# Fitting a helical minibinder to head closure protein, type 1

The binding site on head closure protein, type 1, posed a problem of mixed chemistry. Nonpolar side chains on its strands and loops lay close to aspartates and glutamates, so a binder had to cover a greasy surface without stripping the neighbouring charges of water and leaving them unpaired.

Target sequence: MSSYHAKQTLRRDGVDVALYRFDSGEQTSRGRQTVMAESSPKSIKAIPDPGGKSLSYGQWGVKVEADMVYLAHEDEEIDDGGGDGASRIVQNGDVFVVIDADSTLMHGFQVLECERDGELTAADLEEEAAAGGDGS

Starting design, a minibinder of 79 residues: MRRQIYRLLDEIQRELKKLRPSKRARKLTYYFRILKRIVDYFYARAGGLGEEELRDMEEALADLSEELLGKVKEARRRQ

Structure prediction before any mutation:
């Protein structure tokens, strides 16, 4: 699978999602703070595979470990690891934190294992972006 | 080539069932589920493609299916 064909596949079969990225902020006496990257939001194509309790692959003896899985292009800049610095994907008002991004399995793609964010809402992210991603 | 691609998907599924539970096995399973969806969706719409476009995309999907099969077989050999 070439990078070109992966883009064609994502364009044809993917859905539009909003990618929010965060950068390390200025170092203060209380530590380094994360700030929304100026590139946020970025509309990307991704192919969802909804995880969770109702998914067929988790029915028997399999631990369900992800609330959502996305297939994205290998070149998308996505930060994993969870927590405040990890990228967020917004789809249909739901916010997902990227726990793990792995591009080592197949050329052209990366697999994003995500959990639902319990604290940040889509409205919170939109408001922060609208308040001036350039100057906030 | 459709028959070839679906034979590859069937083989990937059989090989995946032989993996012990692991983080890598789960990721490979995610890839397989999405790949199968992509292939099913492609063939549901293939009637609208020209012969050249059909062949080009079929070759790419077959290459992707072969790569995933190779990764699953490699994971099996490691366990």
């Amino acid at each position: 699978m070439s990078s070109y064909h992966a883009k064609q596949t994502l364009r044809r079969d993917g859905v539009d999602v909003a990618l929010y990225r965060f950068d390390s902020g200025e170092q203060t006496s209380r530590g380094r703070q994360t700030v929304m990257a100026e590139s946020s939001p970025k509309s990307i194509k991704a192919i969802p595979d909804p995880g969770g309790k109702s998914l067929s692959y988790g029915q028997w003896g399999v631990k369900v470990e992800a609330d959502m899985v996305y297939l994205a292009h290998e070149d998308e800049e996505i930060d994993d690891g969870g927590g405040d610095g990890a990228s967020r994907i917004v789809q249909n008002g739901d916010v997902f934190v990227v726990i793990d991004a792995d591009s080592t399995l197949m050329h052209g793609f990366q697999v994003l294992e995500c959990e639902r964010d319990g604290e940040l809402t889509a409205a919170d992210l939109e408001e922060e972006a609208a308040a001036g991603g350039d100057g906030s | 080539m459709r028959r070839q691609i679906y034979r590859l998907l069937d083989e990937i599924q059989r090989e995946l069932k032989k993996l012990r539970p692991s983080k890598r096995a789960r990721k490979l399973t995610y890839y397989f589920r999405i790949l199968k969806r992509i292939v099913d969706y492609f063939y549901a719409r293939a009637g609208g493609l020209g012969e050249e476009e059909l062949r080009d995309m079929e070759e790419a999907l077959a290459d992707l299916s072969e790569e995933l099969l190779g990764k699953v077989k490699e994971a099996r050999r490691r366990q």

All structures were predicted, and each outcome came from comparing computed assessments of the interface, with nothing measured. Every candidate was a single substitution in the running best, which at first was the starting design.

## Helices 2 and 3 along the target surface

The first candidate, F42L in binder helix 2, scored level with the start and was not kept. The phenylalanine had only grazed target R12, and leucine made no lasting contact, so the ring apparently had little to contribute there.

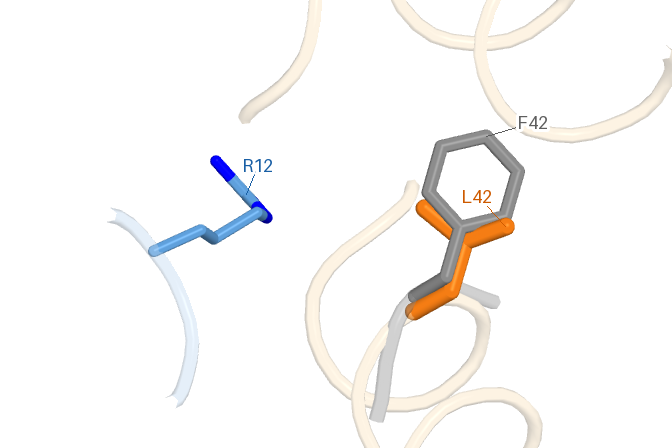
F42L beside target R12, with the old side chain in gray, the new one in orange and the target in blue. These views use one predicted model apiece and draw its polar contacts as dashes; the text goes by what most predictions agree on, which may be fewer bonds.

R37M, in the same helix, left the modelled interaction about as strong as before, and the start remained the running best. Arginine had formed a salt bridge with target D49 and a hydrogen bond to the backbone of target P48, whereas methionine merely brushed target I47 and P48. The polar bonds may have been worth little more than the cost of displacing water.

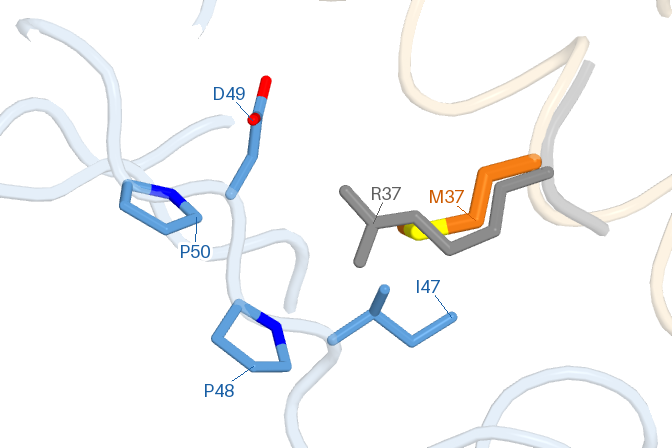
R37M with target I47, P48, D49 and P50.

On helix 3, L64Y made the design about equally likely to bind, by the model, and was set aside. Leucine had rested against target M1 and M106. Tyrosine lay against target M1 and F109 and hydrogen-bonded to the backbone of target A6, but binder E67 lost its hold on target H107. Gains and losses plausibly cancelled.

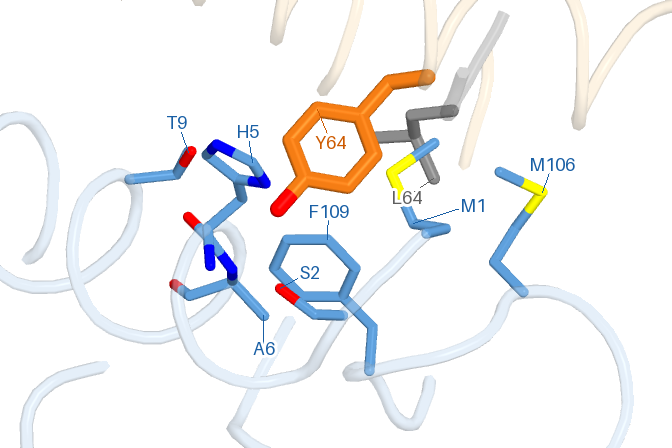
L64Y among target M1, S2, H5, A6, T9, M106 and F109.

Back on helix 2, R37F scored much like the start, which stayed in place. The ring exchanged arginine's polar bonds for packing against target I47 and P50, while binder E67 stopped packing against target H107. Position 37 thus tolerated charged, aromatic and flexible nonpolar side chains.

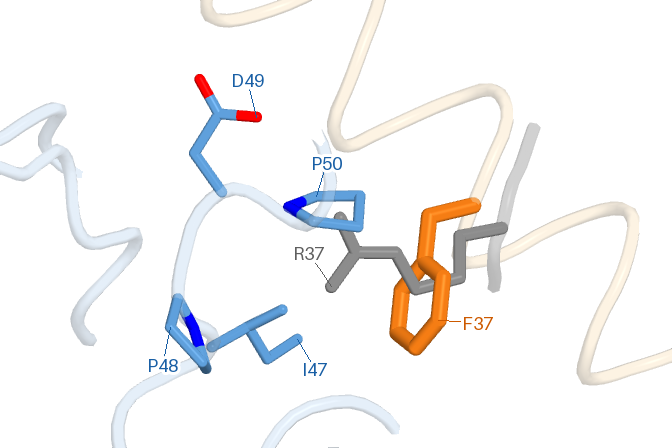
R37F with target I47, P48, D49 and P50.

With E67I on helix 3, the modelled interaction became far weaker, and glutamate was retained. It had lain against target H107 and hydrogen-bonded to it, while the variant could not be placed reliably on the target. Isoleucine cannot form that bond and its branched side chain may have fitted poorly. The bond alone was an unlikely explanation, since L64Y had lost it without penalty.

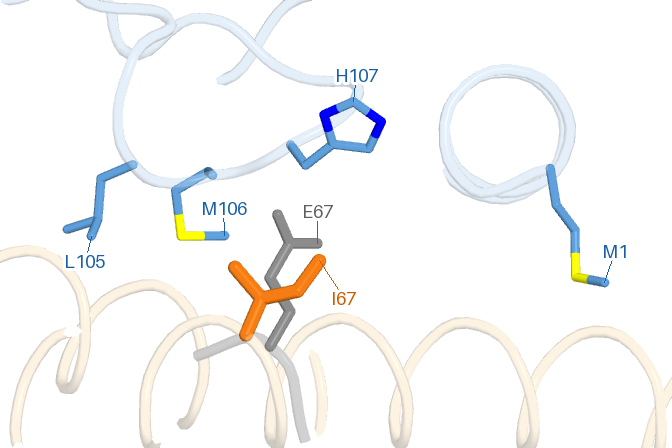
E67I near target M1, L105, M106 and H107.

Y41N, on helix 2, scored far above the start and became the running best. Tyrosine had pressed against target D13, and asparagine donated a hydrogen bond to it. A small amide probably suited the carboxylate better than a bulky ring that could screen it from water.

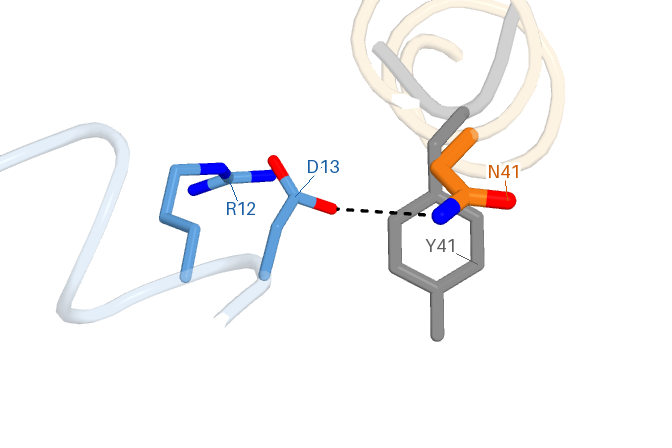
Y41N beside target R12 and D13.

## Helix 1 and the middle of helix 2

K18G, in helix 1, made binding far less likely by the model and was dropped. The lysine had no persistent contact with the target, and the variant's position was uncertain, so contacts did not explain the result. Glycine favours helices poorly and may have destabilised the binder's fold.

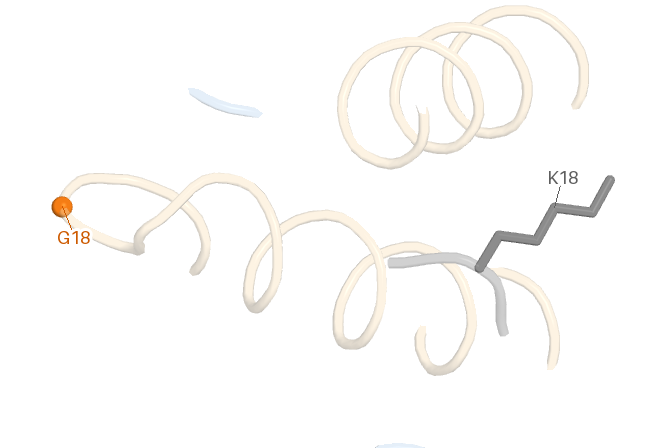
K18G laid onto the earlier design's pose, with no target residue near enough to draw.

The helix 2 candidate Y30N scored below the running best, so tyrosine stayed. Its ring had covered target L55, V69, V111 and E113. Asparagine preserved a hydrogen bond to target E113 but packed only against V69, suggesting that it was too short to cover this surface. Elsewhere, binder P21 and Y31 lost contacts with target V62 and F109 respectively, although binder K71 gained a hydrogen bond to the backbone of target T104.

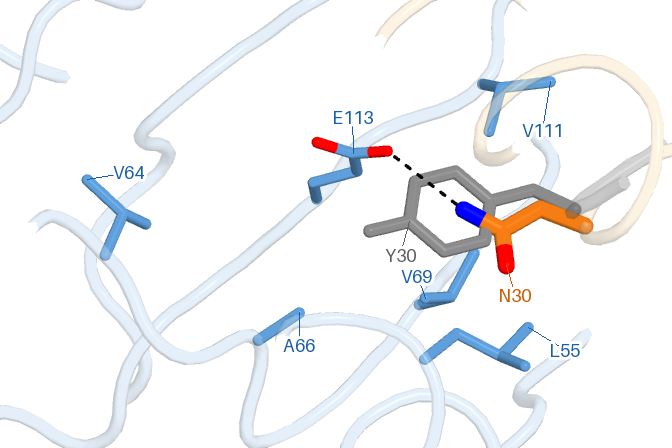
Y30N with target L55, V64, A66, V69, V111 and E113.

L16W, in helix 1, greatly weakened the modelled interaction and was discarded. Leucine had made only glancing contact with target W60, and no dependable arrangement emerged for the variant. The large indole may have disturbed packing between the binder's helices, though the contacts could not establish this.

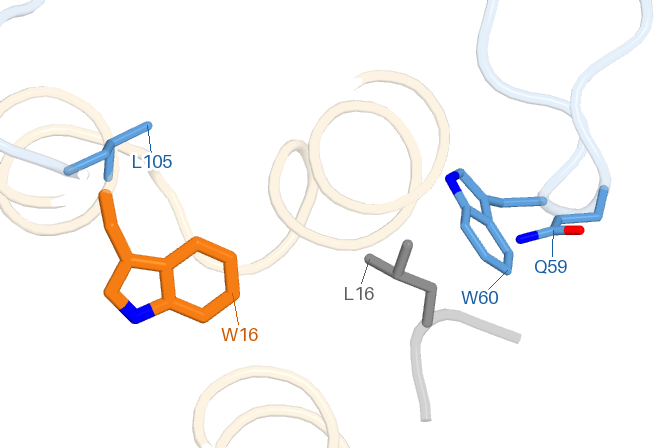
L16W laid onto the earlier design's pose, with target Q59, W60 and L105.

After I34F, in the middle of helix 2, the design was far more likely to bind, by the model, and this substitution joined Y41N in the running best. Isoleucine had touched target I47, D49 and L71. Phenylalanine kept these and reached target V69, Y70 and V111, so its broad ring seemed to fill the largely nonpolar strand surface better. Nearby, binder Y31 moved its hydrogen bond from the backbone of target F109 to that of D102, and binder K23 lost its salt bridge to target D100.

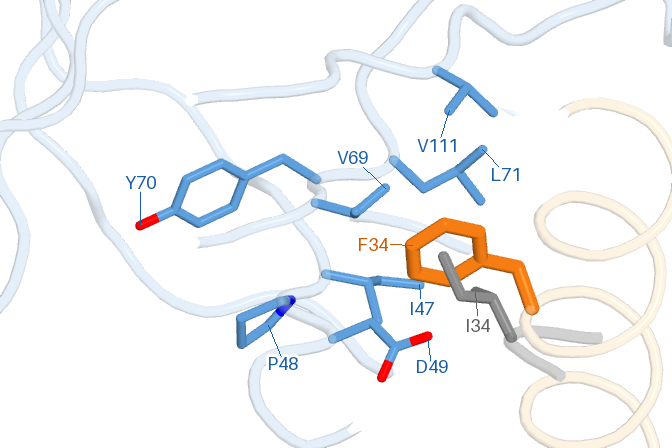
I34F among target I47, P48, D49, V69, Y70, L71 and V111.

## The end of helix 2 and the charged rim

R45N, near the end of helix 2, scored on a par with the running best and was not adopted. Arginine had formed a salt bridge with target D13, lain against target R12 and hydrogen-bonded to its backbone, at the price of bringing like charges together. Asparagine made no stable contact, while the bridge from binder K23 to target D100 returned. That bridge and the relief of repulsion may have offset the losses.

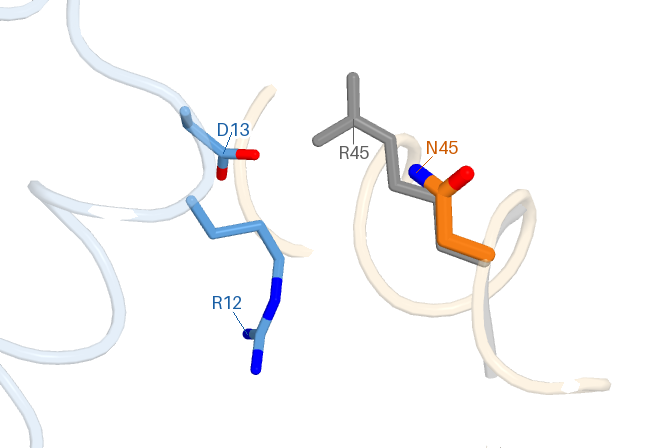
R45N beside target R12 and D13.

R45M left the modelled interaction essentially unchanged, and arginine remained. Methionine kept only the packing against target R12, and binder K23 again paired with target D100. Together, the two variants suggested that arginine's polar contacts here brought little net benefit.

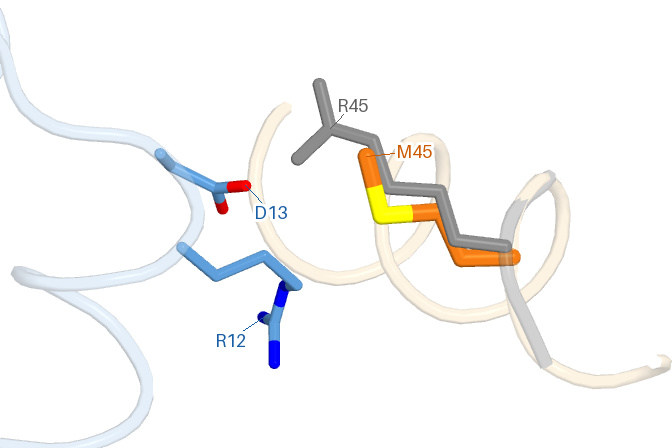
R45M beside target R12 and D13.

Y30Q, earlier in the helix, was about as likely to bind as the running best, by the model, and was not carried forward. Glutamine lay along target E113 and hydrogen-bonded to it, giving up tyrosine's contacts with target L55, V69 and V111. Binder T29 and K71 also lost packing. Its extra length may explain why glutamine was tolerated where asparagine was not, but binder F34 was now present and could have compensated.

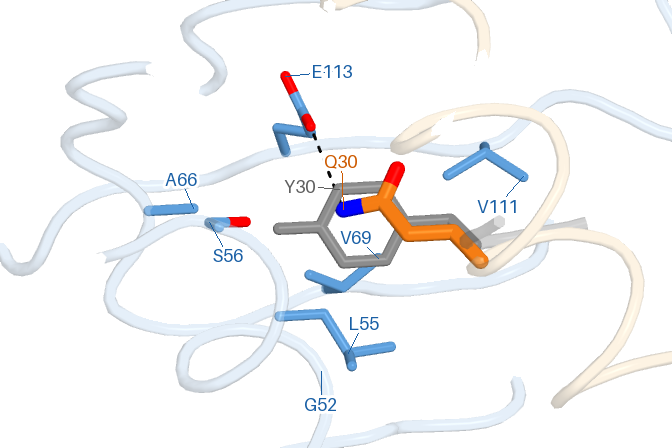
Y30Q with target G52, L55, S56, A66, V69, V111 and E113.

N41R on helix 2 scored about even with the running best, which kept asparagine. Both residues rested against target D13, and arginine added a hydrogen bond to its backbone. Further contacts by binder K23, A60 and L68 brought no clear advantage. Since a long polar residue served as well as a short one, the earlier gain probably owed more to replacing the aromatic ring than to reducing size.

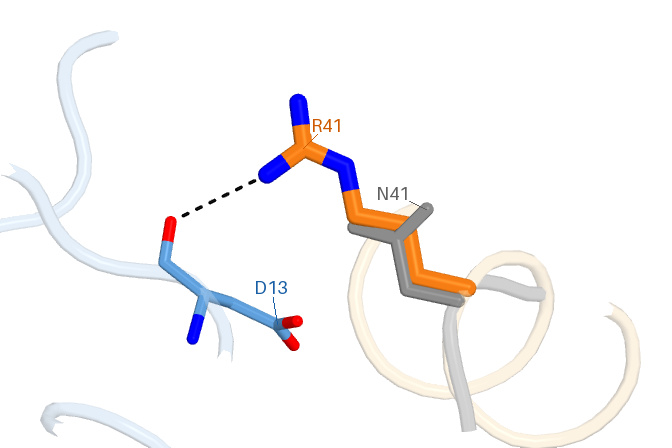
N41R beside target D13.

## The target's first helix, strands and adjoining loop

A60F, on helix 3, produced no clear change in the modelled interaction and was left out. Alanine had touched target H5, whereas phenylalanine spread over target S2, H5, A6 and F109. Binder K23 and R26 gained salt bridges, but binder D56 and R45 lost hydrogen bonds and T29 lost packing. The ring seemed to redistribute contacts without improving the overall fit.

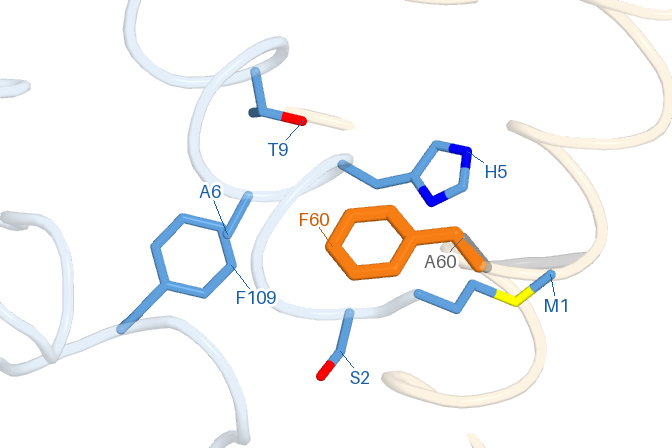
A60F among target M1, S2, H5, A6, T9 and F109.

Y31A, on helix 2, scored above the running best and was carried forward. Tyrosine had packed against target L105, M106 and V111 and hydrogen-bonded to the target backbone at D102 and V111. Alanine touched only M106. Binder R24 now bonded to target T104, and binder F34 and A60 reached target M106 and M1 respectively, although other contacts disappeared, including the bridge from binder R45 to target D13. Removing the ring may have let the helix settle more comfortably against the loop.

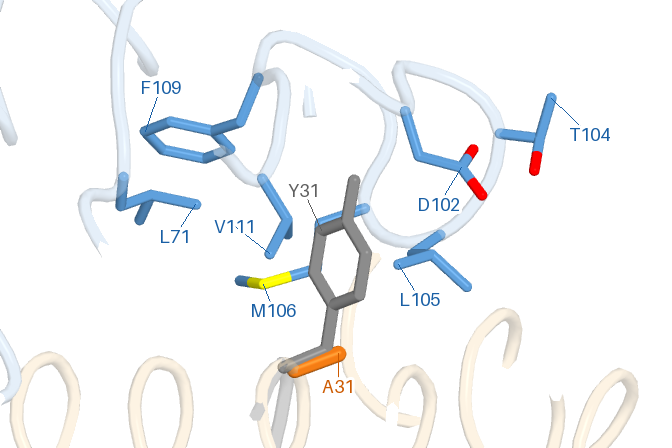
Y31A with target L71, D102, T104, L105, M106, F109 and V111.

With F34H in helix 2, binding was about equally likely by the model, and phenylalanine stayed. Histidine retained packing against target I47, V69 and L71 and added a hydrogen bond to the V69 backbone, but lost target D49, Y70 and M106. Binder Y30 gained contacts as binder R24 lost its hydrogen bond. A flat ring appeared to matter more here than hydrophobicity alone.

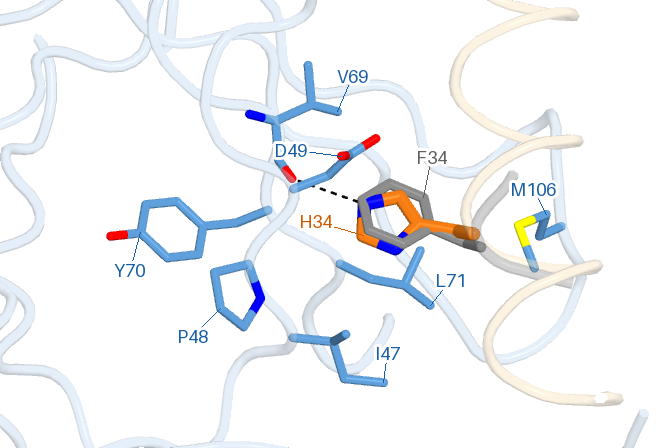
F34H among target I47, P48, D49, V69, Y70, L71 and M106.

## The interface as a whole

The best design combined Y31A, I34F and Y41N. It scored far above the start, and its interface was predicted with confidence.

Final sequence: MRRQIYRLLDEIQRELKKLRPSKRARKLTYAFRFLKRIVDNFYARAGGLGEEELRDMEEALADLSEELLGKVKEARRRQ

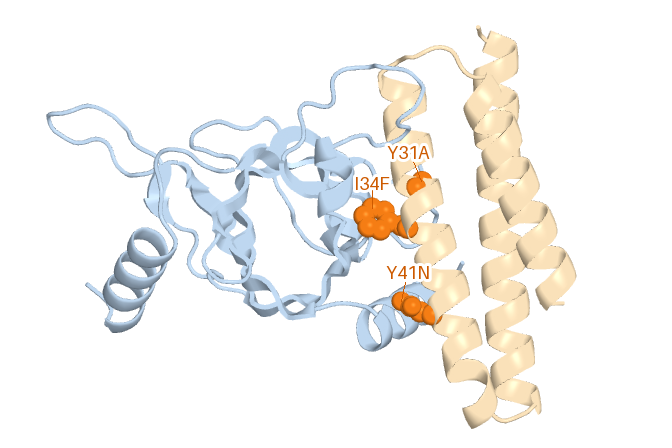
The final complex, with the target in pale blue, the binder in pale orange and the side chains changed by Y31A, I34F and Y41N as orange spheres.

The predictions favoured an interface carried mainly by binder helix 2. They preferred a flat ring at position 34 over target I47, V69 and L71, a small residue at 31 against target M106, and a polar, nonaromatic residue at 41 beside target D13. Binder position 30 accepted tyrosine or glutamine near target E113. Around this centre, binder K23, R26, K27 and R33 paired with target carboxylates, though none was varied, and helix 3 covered target M1, H5 and M106.

Binder positions 37, 42, 45, 60 and 64 tolerated the substitutions tried, and extra contacts there brought no predicted gain. The model disfavoured tyrosine at binder positions 31 and 41, asparagine at 30, and isoleucine at 34 and 67. It also penalised tryptophan at 16 and glycine at 18, which suggested preserving the supporting helix even where it scarcely met the target.